An arginine on a helix of the target, a DUF4387 domain-containing protein from Bacillota, reached in between the heavy chain (HC) and light chain (LC) of an antibody Fv. All structures and binding outcomes here were computed rather than measured.

Target: MAETKNIRELVDVIRSKNAGPYEITFDFIFKSFDIYEKVKASKVINERLIAELYDIAIEDVISVINYDQAKAIKATIVRPRSSGAVGETDVYGAQQHAPLLSIEVPWERSKYEED

Starting Fv: VH: EVQLVQSGAEVKKPGASVKVSCKASGYTFTAYSIYWVRQAPGQGLEWIGEIFTRSGRANFNEKFKSRATLTVDTSTSTAYLELSSLRSEDTAVYYCARPVILAYWGQGTLVTVSS VL: DIQMTQSPSSLSASVGDRVTITCKASQNIKTDLAWFQQKPGKAPKGLIYSADILQSGVPSRFSGSGSGTDFTLTISSLQPEDFATYYCQQYNSDPLTFGQGTKVEIK

Predicted structure:
């Protein structure tokens, strides 16, 4: 049986920022380099997953880039505006990242790990 | 454990419709989309489409777009495929599946179309 | 549509043999390729995603490689339970498409 961890357990923060005229950028900032490398190696955070979570065409996922020095992954998409698949109103004006909070990452846990 | 349990076999006449259900358990249903794939007897696999369980939006292989309807009921964690205007060449086993990462497949539903 | 072409369409091998199956995409799919195993009368089972990442619970004798258009599934030491048909599948663009399958028979 595979175990997973929710992305919220693995990041310090997920942020969204409006980028350019019709683009949104999401930053996954991981808690440690070890965590970052494991998430990067799993390739769970990829263009198709982002497209599915935001209900957009895969061509509207502009990039998913790993930033090794920053322990970060950055995803950039064309701003989705229809359907309410992403909250049209952000509680903090930047909570467009809510769909990303459902991401599960394959993960083996030891007896001593905090869950 | 993750399970996708499909409805039972169906026998239909040409021109009829069929609706196959796929009940998910063991995970957060709205965290992943559901794929539908079919396999005619002795043949390979053919992708029908995908439903984004969070939004209820569907994306189809163009071959099926005019005859297929994908829906979800999040209160029962169940996805549905309806295929209309059935022909003998629609005889196949129909599968639901979670996406390729952390992939799980239903047991399949045989749909037989005969005059 | 992206066509996926597998080679060979079938093969026979002995327990312990190294088996290699190839899959060629009609256009660049980066590493957006999965491999599935299907035994008679059963649903497909995921083996590999992202060209080279094993699904959880898959034996380490299975491995994948490749990027772009040319991909390979390798079974390093064939076991009796590996008798099955293997499919590659691209998920780079819609519609998702599968290879025609490779049947592996144990001598």
């Amino acid at each position: 049986m595979a175990e997973t961890k929710n992305i919220r357990e693995l990041v310090d923060v997920i942020r969204s920022k409006n980028a350019g005229p019709y683009e949104i950028t999401f930053d996954f900032i991981f808690k440690s380099f070890d965590i970052y490398e494991k998430v990067k190696a799993s390739k769970v955070i990829n263009e198709r997953l982002i497209a599915e979570l935001y209900d957009i065409a895969i061509e509207d996922v502009i990039s998913v880039i790993n930033y090794d020095q920053a322990k970060a992954i950055k995803a950039t998409i064309v701003r989705p505006r229809s359907s309410g698949a992403v909250g049209e109103t952000d509680v903090y004006g930047a909570q467009q990242h809510a769909p990303l909070l459902s991401i599960e990452v394959p993960w083996e846990r030891s007896k001593y790990e905090e869950d | 454990e993750v399970q996708l349990v499909q409805s039972g076999a169906e026998v239909k006449k040409p021109g009829a419709s069929v609706k196959v259900s796929c009940k998910a358990s063991g995970y957060t249903f709205t965290a992943y989309s559901i794929y539908w794939v079919r396999q005619a007897p002795g043949q390979g696999l053919e992708w029908i489409g995908e439903i984004f369980t969070r939004s209820g939006r569907a994306n189809f292989n163009e071959k099926f777009k005019s005859r297929a309807t994908l829906t979800v009921d999040t209160s029962t964690s169940t996805a549905y495929l309806e295929l209309s205007s059935l022909r003998s060449e629609d005889t196949a086993v129909y599968y639901c599946a979670r996406p390729v990462i952390l992939a799980y497949w239903g047991q399949g539903t045989l749909v037989t179309v005969s005059s | 549509d992206i066509q996926m072409t597998q080679s060979p369409s079938s093969l026979s091998a002995s327990v312990g043999d190294r088996v290699t199956i190839t899959c060629k995409a009609s256009q660049n799919i980066k590493t957006d390729l999965a491999w599935f195993q299907q035994k008679p009368g059963k649903a497909p089972k995921g083996l590999i995603y992202s060209a080279d990442i094993l699904q959880s619970g898959v034996p380490s004798r299975f491995s994948g490689s490749g990027s772009g258009t040319d991909f390979t599934l390798t079974i390093s030491s064939l076991q009796p339970e590996d008798f099955a048909t293997y499919y590659c599948q691209q998920y780079n663009s819609d519609p998702l498409t599968f290879g025609q399958g490779t049947k592996v028979e144990i001598k």

Numbering runs sequentially along each chain. The arginine, target R48, formed salt bridges with HC E50 and LC D94, hydrogen-bonded to HC Y35, and lay against LC Y91 and L96. Each variant was built on the best design so far, called the reference, and compared with it.

The first variant combined HC F52->T and LC Y49->P. Predicted binding went sharply downward. HC F52 had rested on target E52 and D55, and LC Y49 had hydrogen-bonded to the backbone of target S42. The variant could not be placed reliably, but both edits removed an aromatic ring, and proline may also have strained the framework.

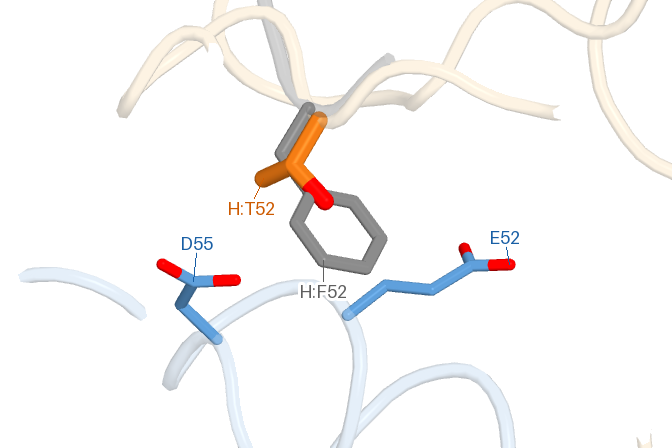
HC F52->T near target E52 and D55, with the old side chain gray, the new one orange and target residues blue. Only one of the repeated predictions is pictured each time, with dashes for its possible hydrogen bonds; only those that persist from model to model count as bonds in the text.

Owing to LC Y49->W and LC D94->N, the modelled complex weakened greatly. No dependable pose emerged. Tryptophan lacks the hydroxyl of Y49, which had bonded to target S42, and asparagine lacks the charge that paired D94 with target R48. Either loss could have mattered.

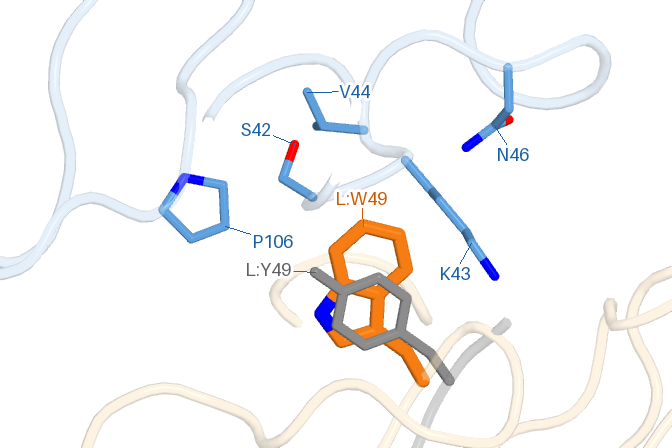
LC Y49->W near target S42, K43, V44, N46 and P106.

When HC P99->A, LC D52->F and LC Y91->Q went in, predicted affinity fell steeply. HC P99 had only grazed target E52, but LC D52 had formed a salt bridge with target K43, and LC Y91 had held target R48 through packing and a backbone hydrogen bond. The new pose was uncertain, and the effects could not be separated.

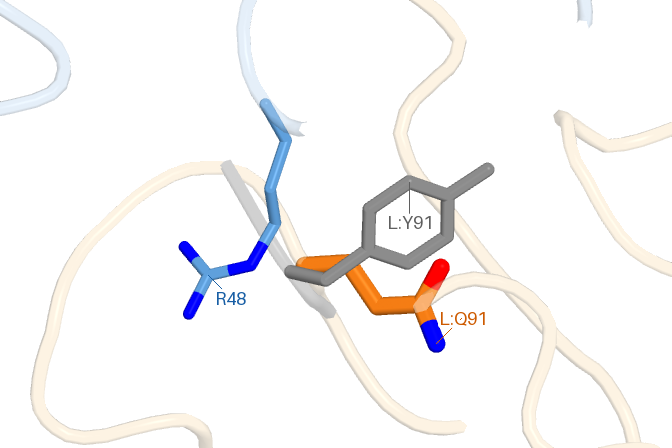
LC Y91->Q near target R48, with the variant laid onto the earlier pose.

Next came HC Y32->N with HC S55->I. Expected affinity worsened greatly. Y32 had merely brushed target E104, while S55 had hydrogen-bonded to target D55. Isoleucine's side chain cannot make that bond, a plausible cost, although no trustworthy pose confirmed it.

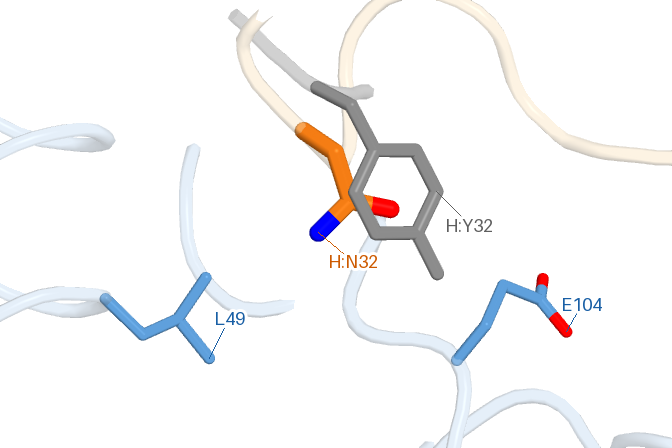
HC Y32->N near target L49 and E104.

For HC R57->I with LC S50->T, predicted binding moved far downward. HC R57 had lain against target D55 in a salt bridge, and LC S50 against target K43. The variant's placement was unresolved, but leaving an aspartate without its positive partner may have been costly.

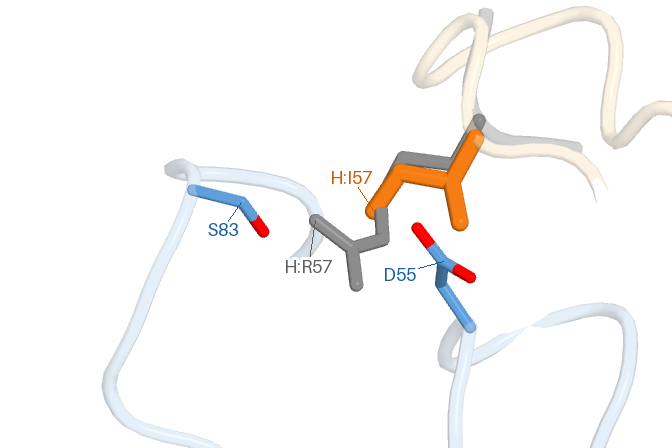
HC R57->I near target D55 and S83, with the variant laid onto the earlier pose.

With LC K30->T alone, the computed complex weakened. The lysine had formed a salt bridge with target E47, which the short, neutral threonine could not replace. Although the new pose was uncertain, this isolated edit suggested that the charge pair mattered.

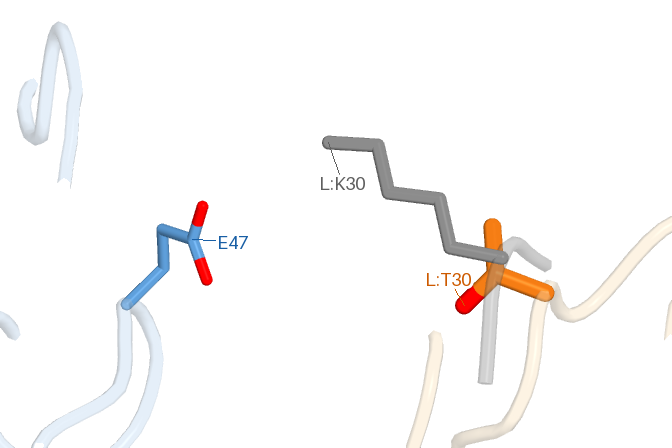
LC K30->T near target E47.

When HC Y32->I and LC I53->L were introduced, predicted affinity dropped sharply. HC Y32 had skimmed target E104, and LC I53 had sat against target S42 and K43. Leucine branches differently and may have fitted less well, but without a credible pose the cause remained open.

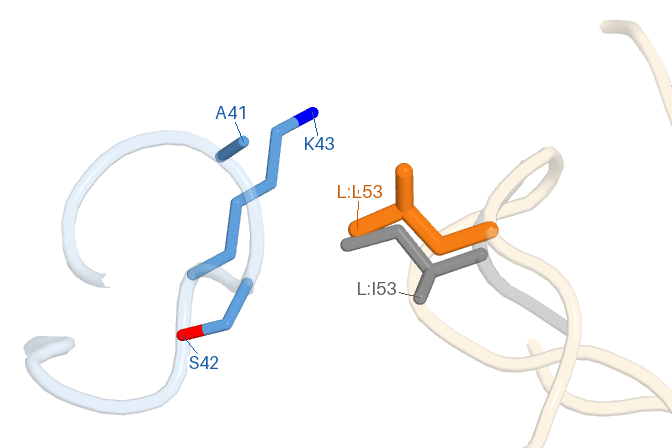
LC I53->L near target A41, S42 and K43.

LC Y91->M followed on its own. Expected affinity worsened, and the pose was unreliable. Tyrosine had lain against target R48, and a flat aromatic ring probably suited arginine's planar, positive tip better than a flexible methionine. The starting design was still the reference.

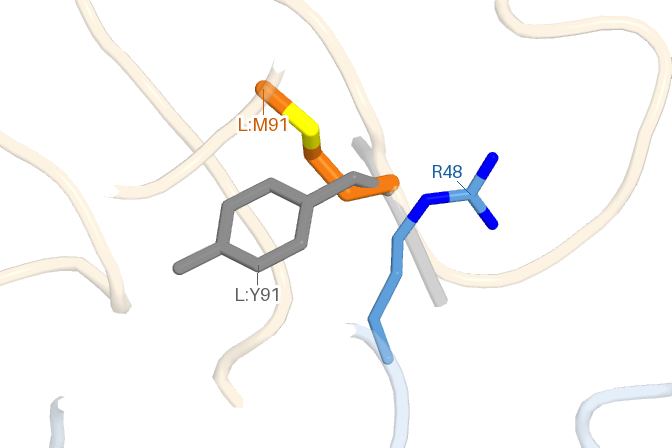
LC Y91->M near target R48.

For HC V100->T with HC I101->V, predicted binding moved upward, making this the reference. Position 100 had no lasting target contact before or after, and V101 rested on target V44 as isoleucine had. The contacts did not explain the gain.

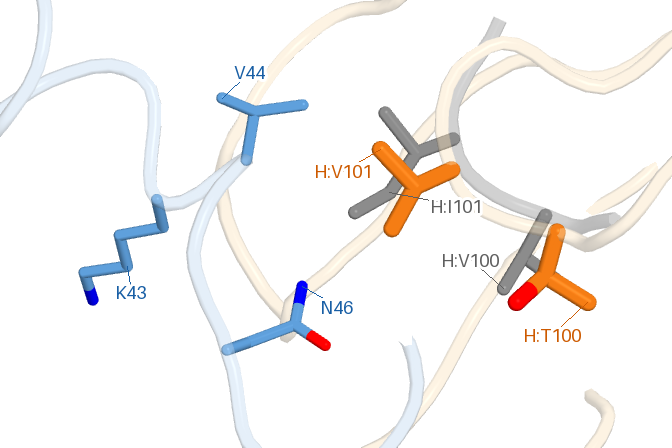
HC I101->V and V100->T near target K43, V44 and N46.

Owing to LC T31->D, D32->N and S50->E, the modelled complex strengthened, and all three were carried forward. D32 had sat close to target E47, negative against negative, whereas neutral N32 touched it lightly. E50 kept serine's contact with target K43 and also reached N46, while D31 newly grazed K43. Less repulsion and more negative charge near the lysine may both have helped.

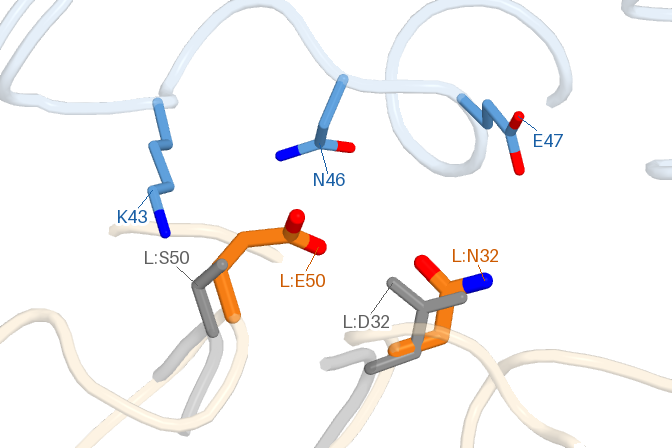
LC S50->E and D32->N near target K43, N46 and E47.

When LC I53->V went in, predicted affinity rose, and the variant became the reference. Valine lay against target S42 and K43 just as isoleucine had. The unchanged contacts offered no explanation, though the smaller side chain may have fitted more easily.

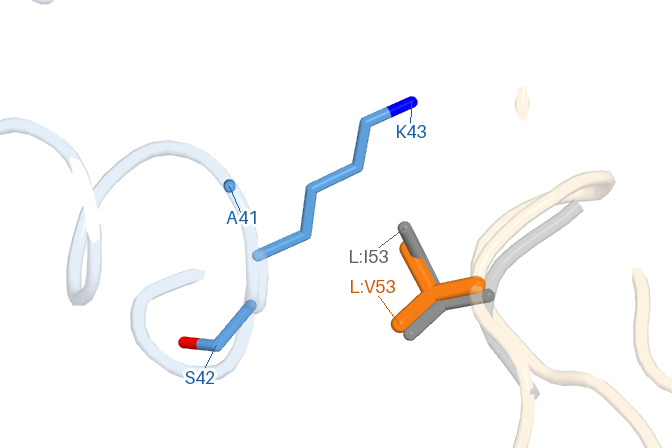
LC I53->V near target A41, S42 and K43.

Then came HC A31->T with LC L96->T. Expected affinity was roughly maintained, and the reference stayed. HC T31 pressed on target L53 and S102, which alanine had hardly reached, and hydrogen-bonded to S102. However, LC T96 lost leucine's contact with target R48, and HC Y35 and P99 let go of target E52. Gains and losses apparently cancelled.

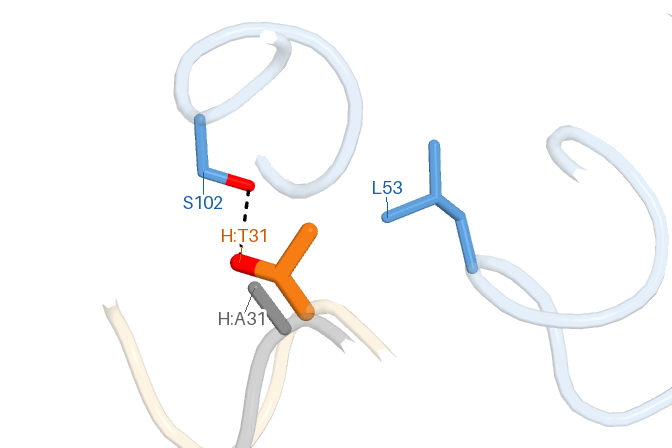
HC A31->T near target L53 and S102.

For HC Y32->P with HC F52->R, predicted binding went upward, and both edits joined the reference. Y32 had by now been resting on target L49, and the compact proline also covered E52 and L53. HC R52 kept phenylalanine's packing on target E52 and D55 and added a salt bridge to D55, suiting this acidic patch. Elsewhere, HC L102 gained target T4, while HC R54 lost a hydrogen bond to the target L53 backbone and HC P99 left target E52. Neither edit could take sole credit.

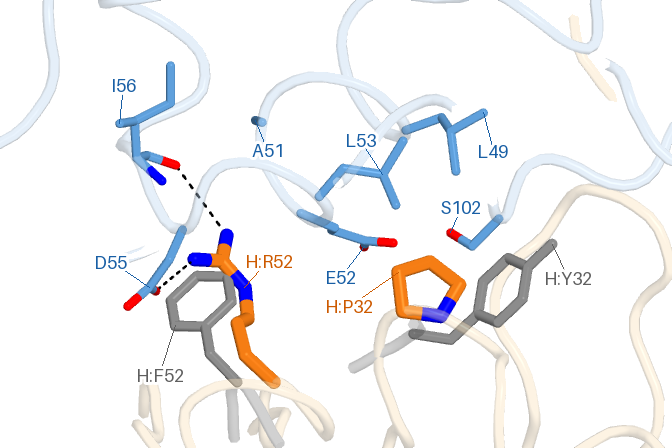
HC F52->R and Y32->P near target L49, A51, E52, L53, D55, I56 and S102.

With HC A31->S, HC R52->F and LC Y91->D, the computed complex weakened greatly. HC position 31 still had no stable contact, and HC F52 kept its packing but gave up the salt bridge to target D55. LC D91 still lay against target R48 and added a backbone hydrogen bond, but LC L96 lost that arginine. Gains elsewhere, including a salt bridge from LC D31 to target K43, evidently did not compensate.

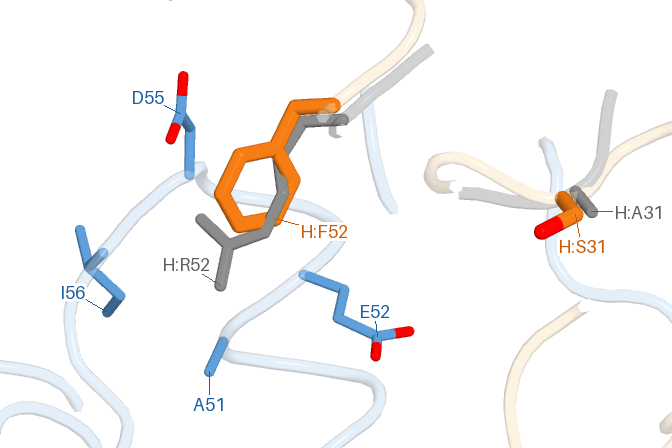
HC R52->F and A31->S near target A51, E52, D55 and I56.

When HC A31->S, HC P32->Y and LC Y91->D went in together, predicted affinity fell. HC S31 brushed target L53 and S102, and HC Y32 traded proline's packing for glancing contacts with target L49, E52 and E104. LC D91 made a backbone hydrogen bond to target R48, but neither it nor LC L96 packed there. New contacts with target K43 and E52 were not enough. The milder loss than in the previous variant suggested that HC R52 mattered more than HC P32.

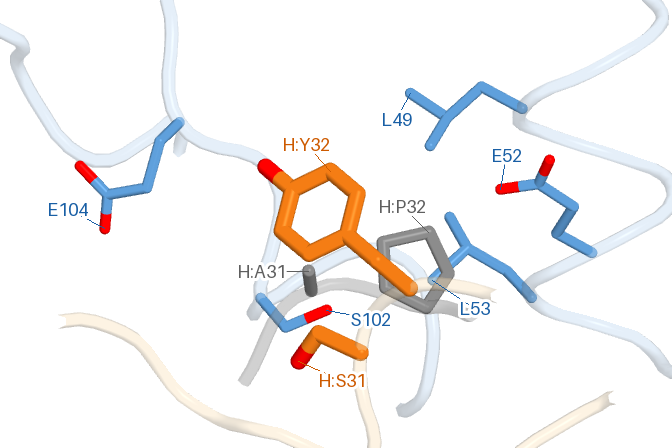
HC P32->Y and A31->S near target L49, E52, L53, S102 and E104.

The best design overall carried HC Y32->P, F52->R, V100->T and I101->V, with LC T31->D, D32->N, S50->E and I53->V. It was predicted to bind far better than the start, with a confidently modelled interface.

Final Fv: VH: EVQLVQSGAEVKKPGASVKVSCKASGYTFTAPSIYWVRQAPGQGLEWIGEIRTRSGRANFNEKFKSRATLTVDTSTSTAYLELSSLRSEDTAVYYCARPTVLAYWGQGTLVTVSS VL: DIQMTQSPSSLSASVGDRVTITCKASQNIKDNLAWFQQKPGKAPKGLIYEADVLQSGVPSRFSGSGSGTDFTLTISSLQPEDFATYYCQQYNSDPLTFGQGTKVEIK

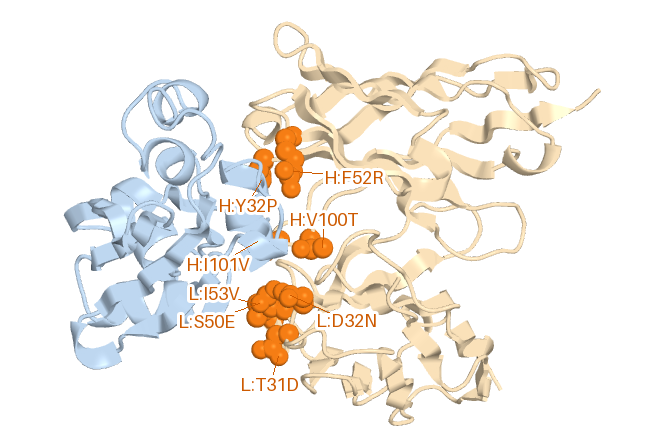
The whole final complex, with the target pale blue, the binder pale orange and side chains differing from the start as orange spheres.

Against this target, the predictions favored enclosing R48 with acids at HC E50 and LC D94, a hydroxyl at HC Y35, an aromatic ring at LC Y91 and a hydrophobe at LC L96. Target D55 was best met by arginines at HC 52 and 57 and a serine at HC 55, and target E47 by LC K30 with a neutral residue at LC 32. Around target S42 and K43, the preferred set was LC Y49, acids at LC 50 and 52, and a small valine at LC 53. Nonpolar contact came from HC P32 on target L49 and L53, HC V101 on V44, and HC L102 on T4 and P106.

The predictions disfavored removing salt-bridge partners or the tyrosines at LC 49 and 91. The firmest lessons were LC K30, Y91 and V53, each tested alone, while the other preferences rested on combined edits or modelled contacts.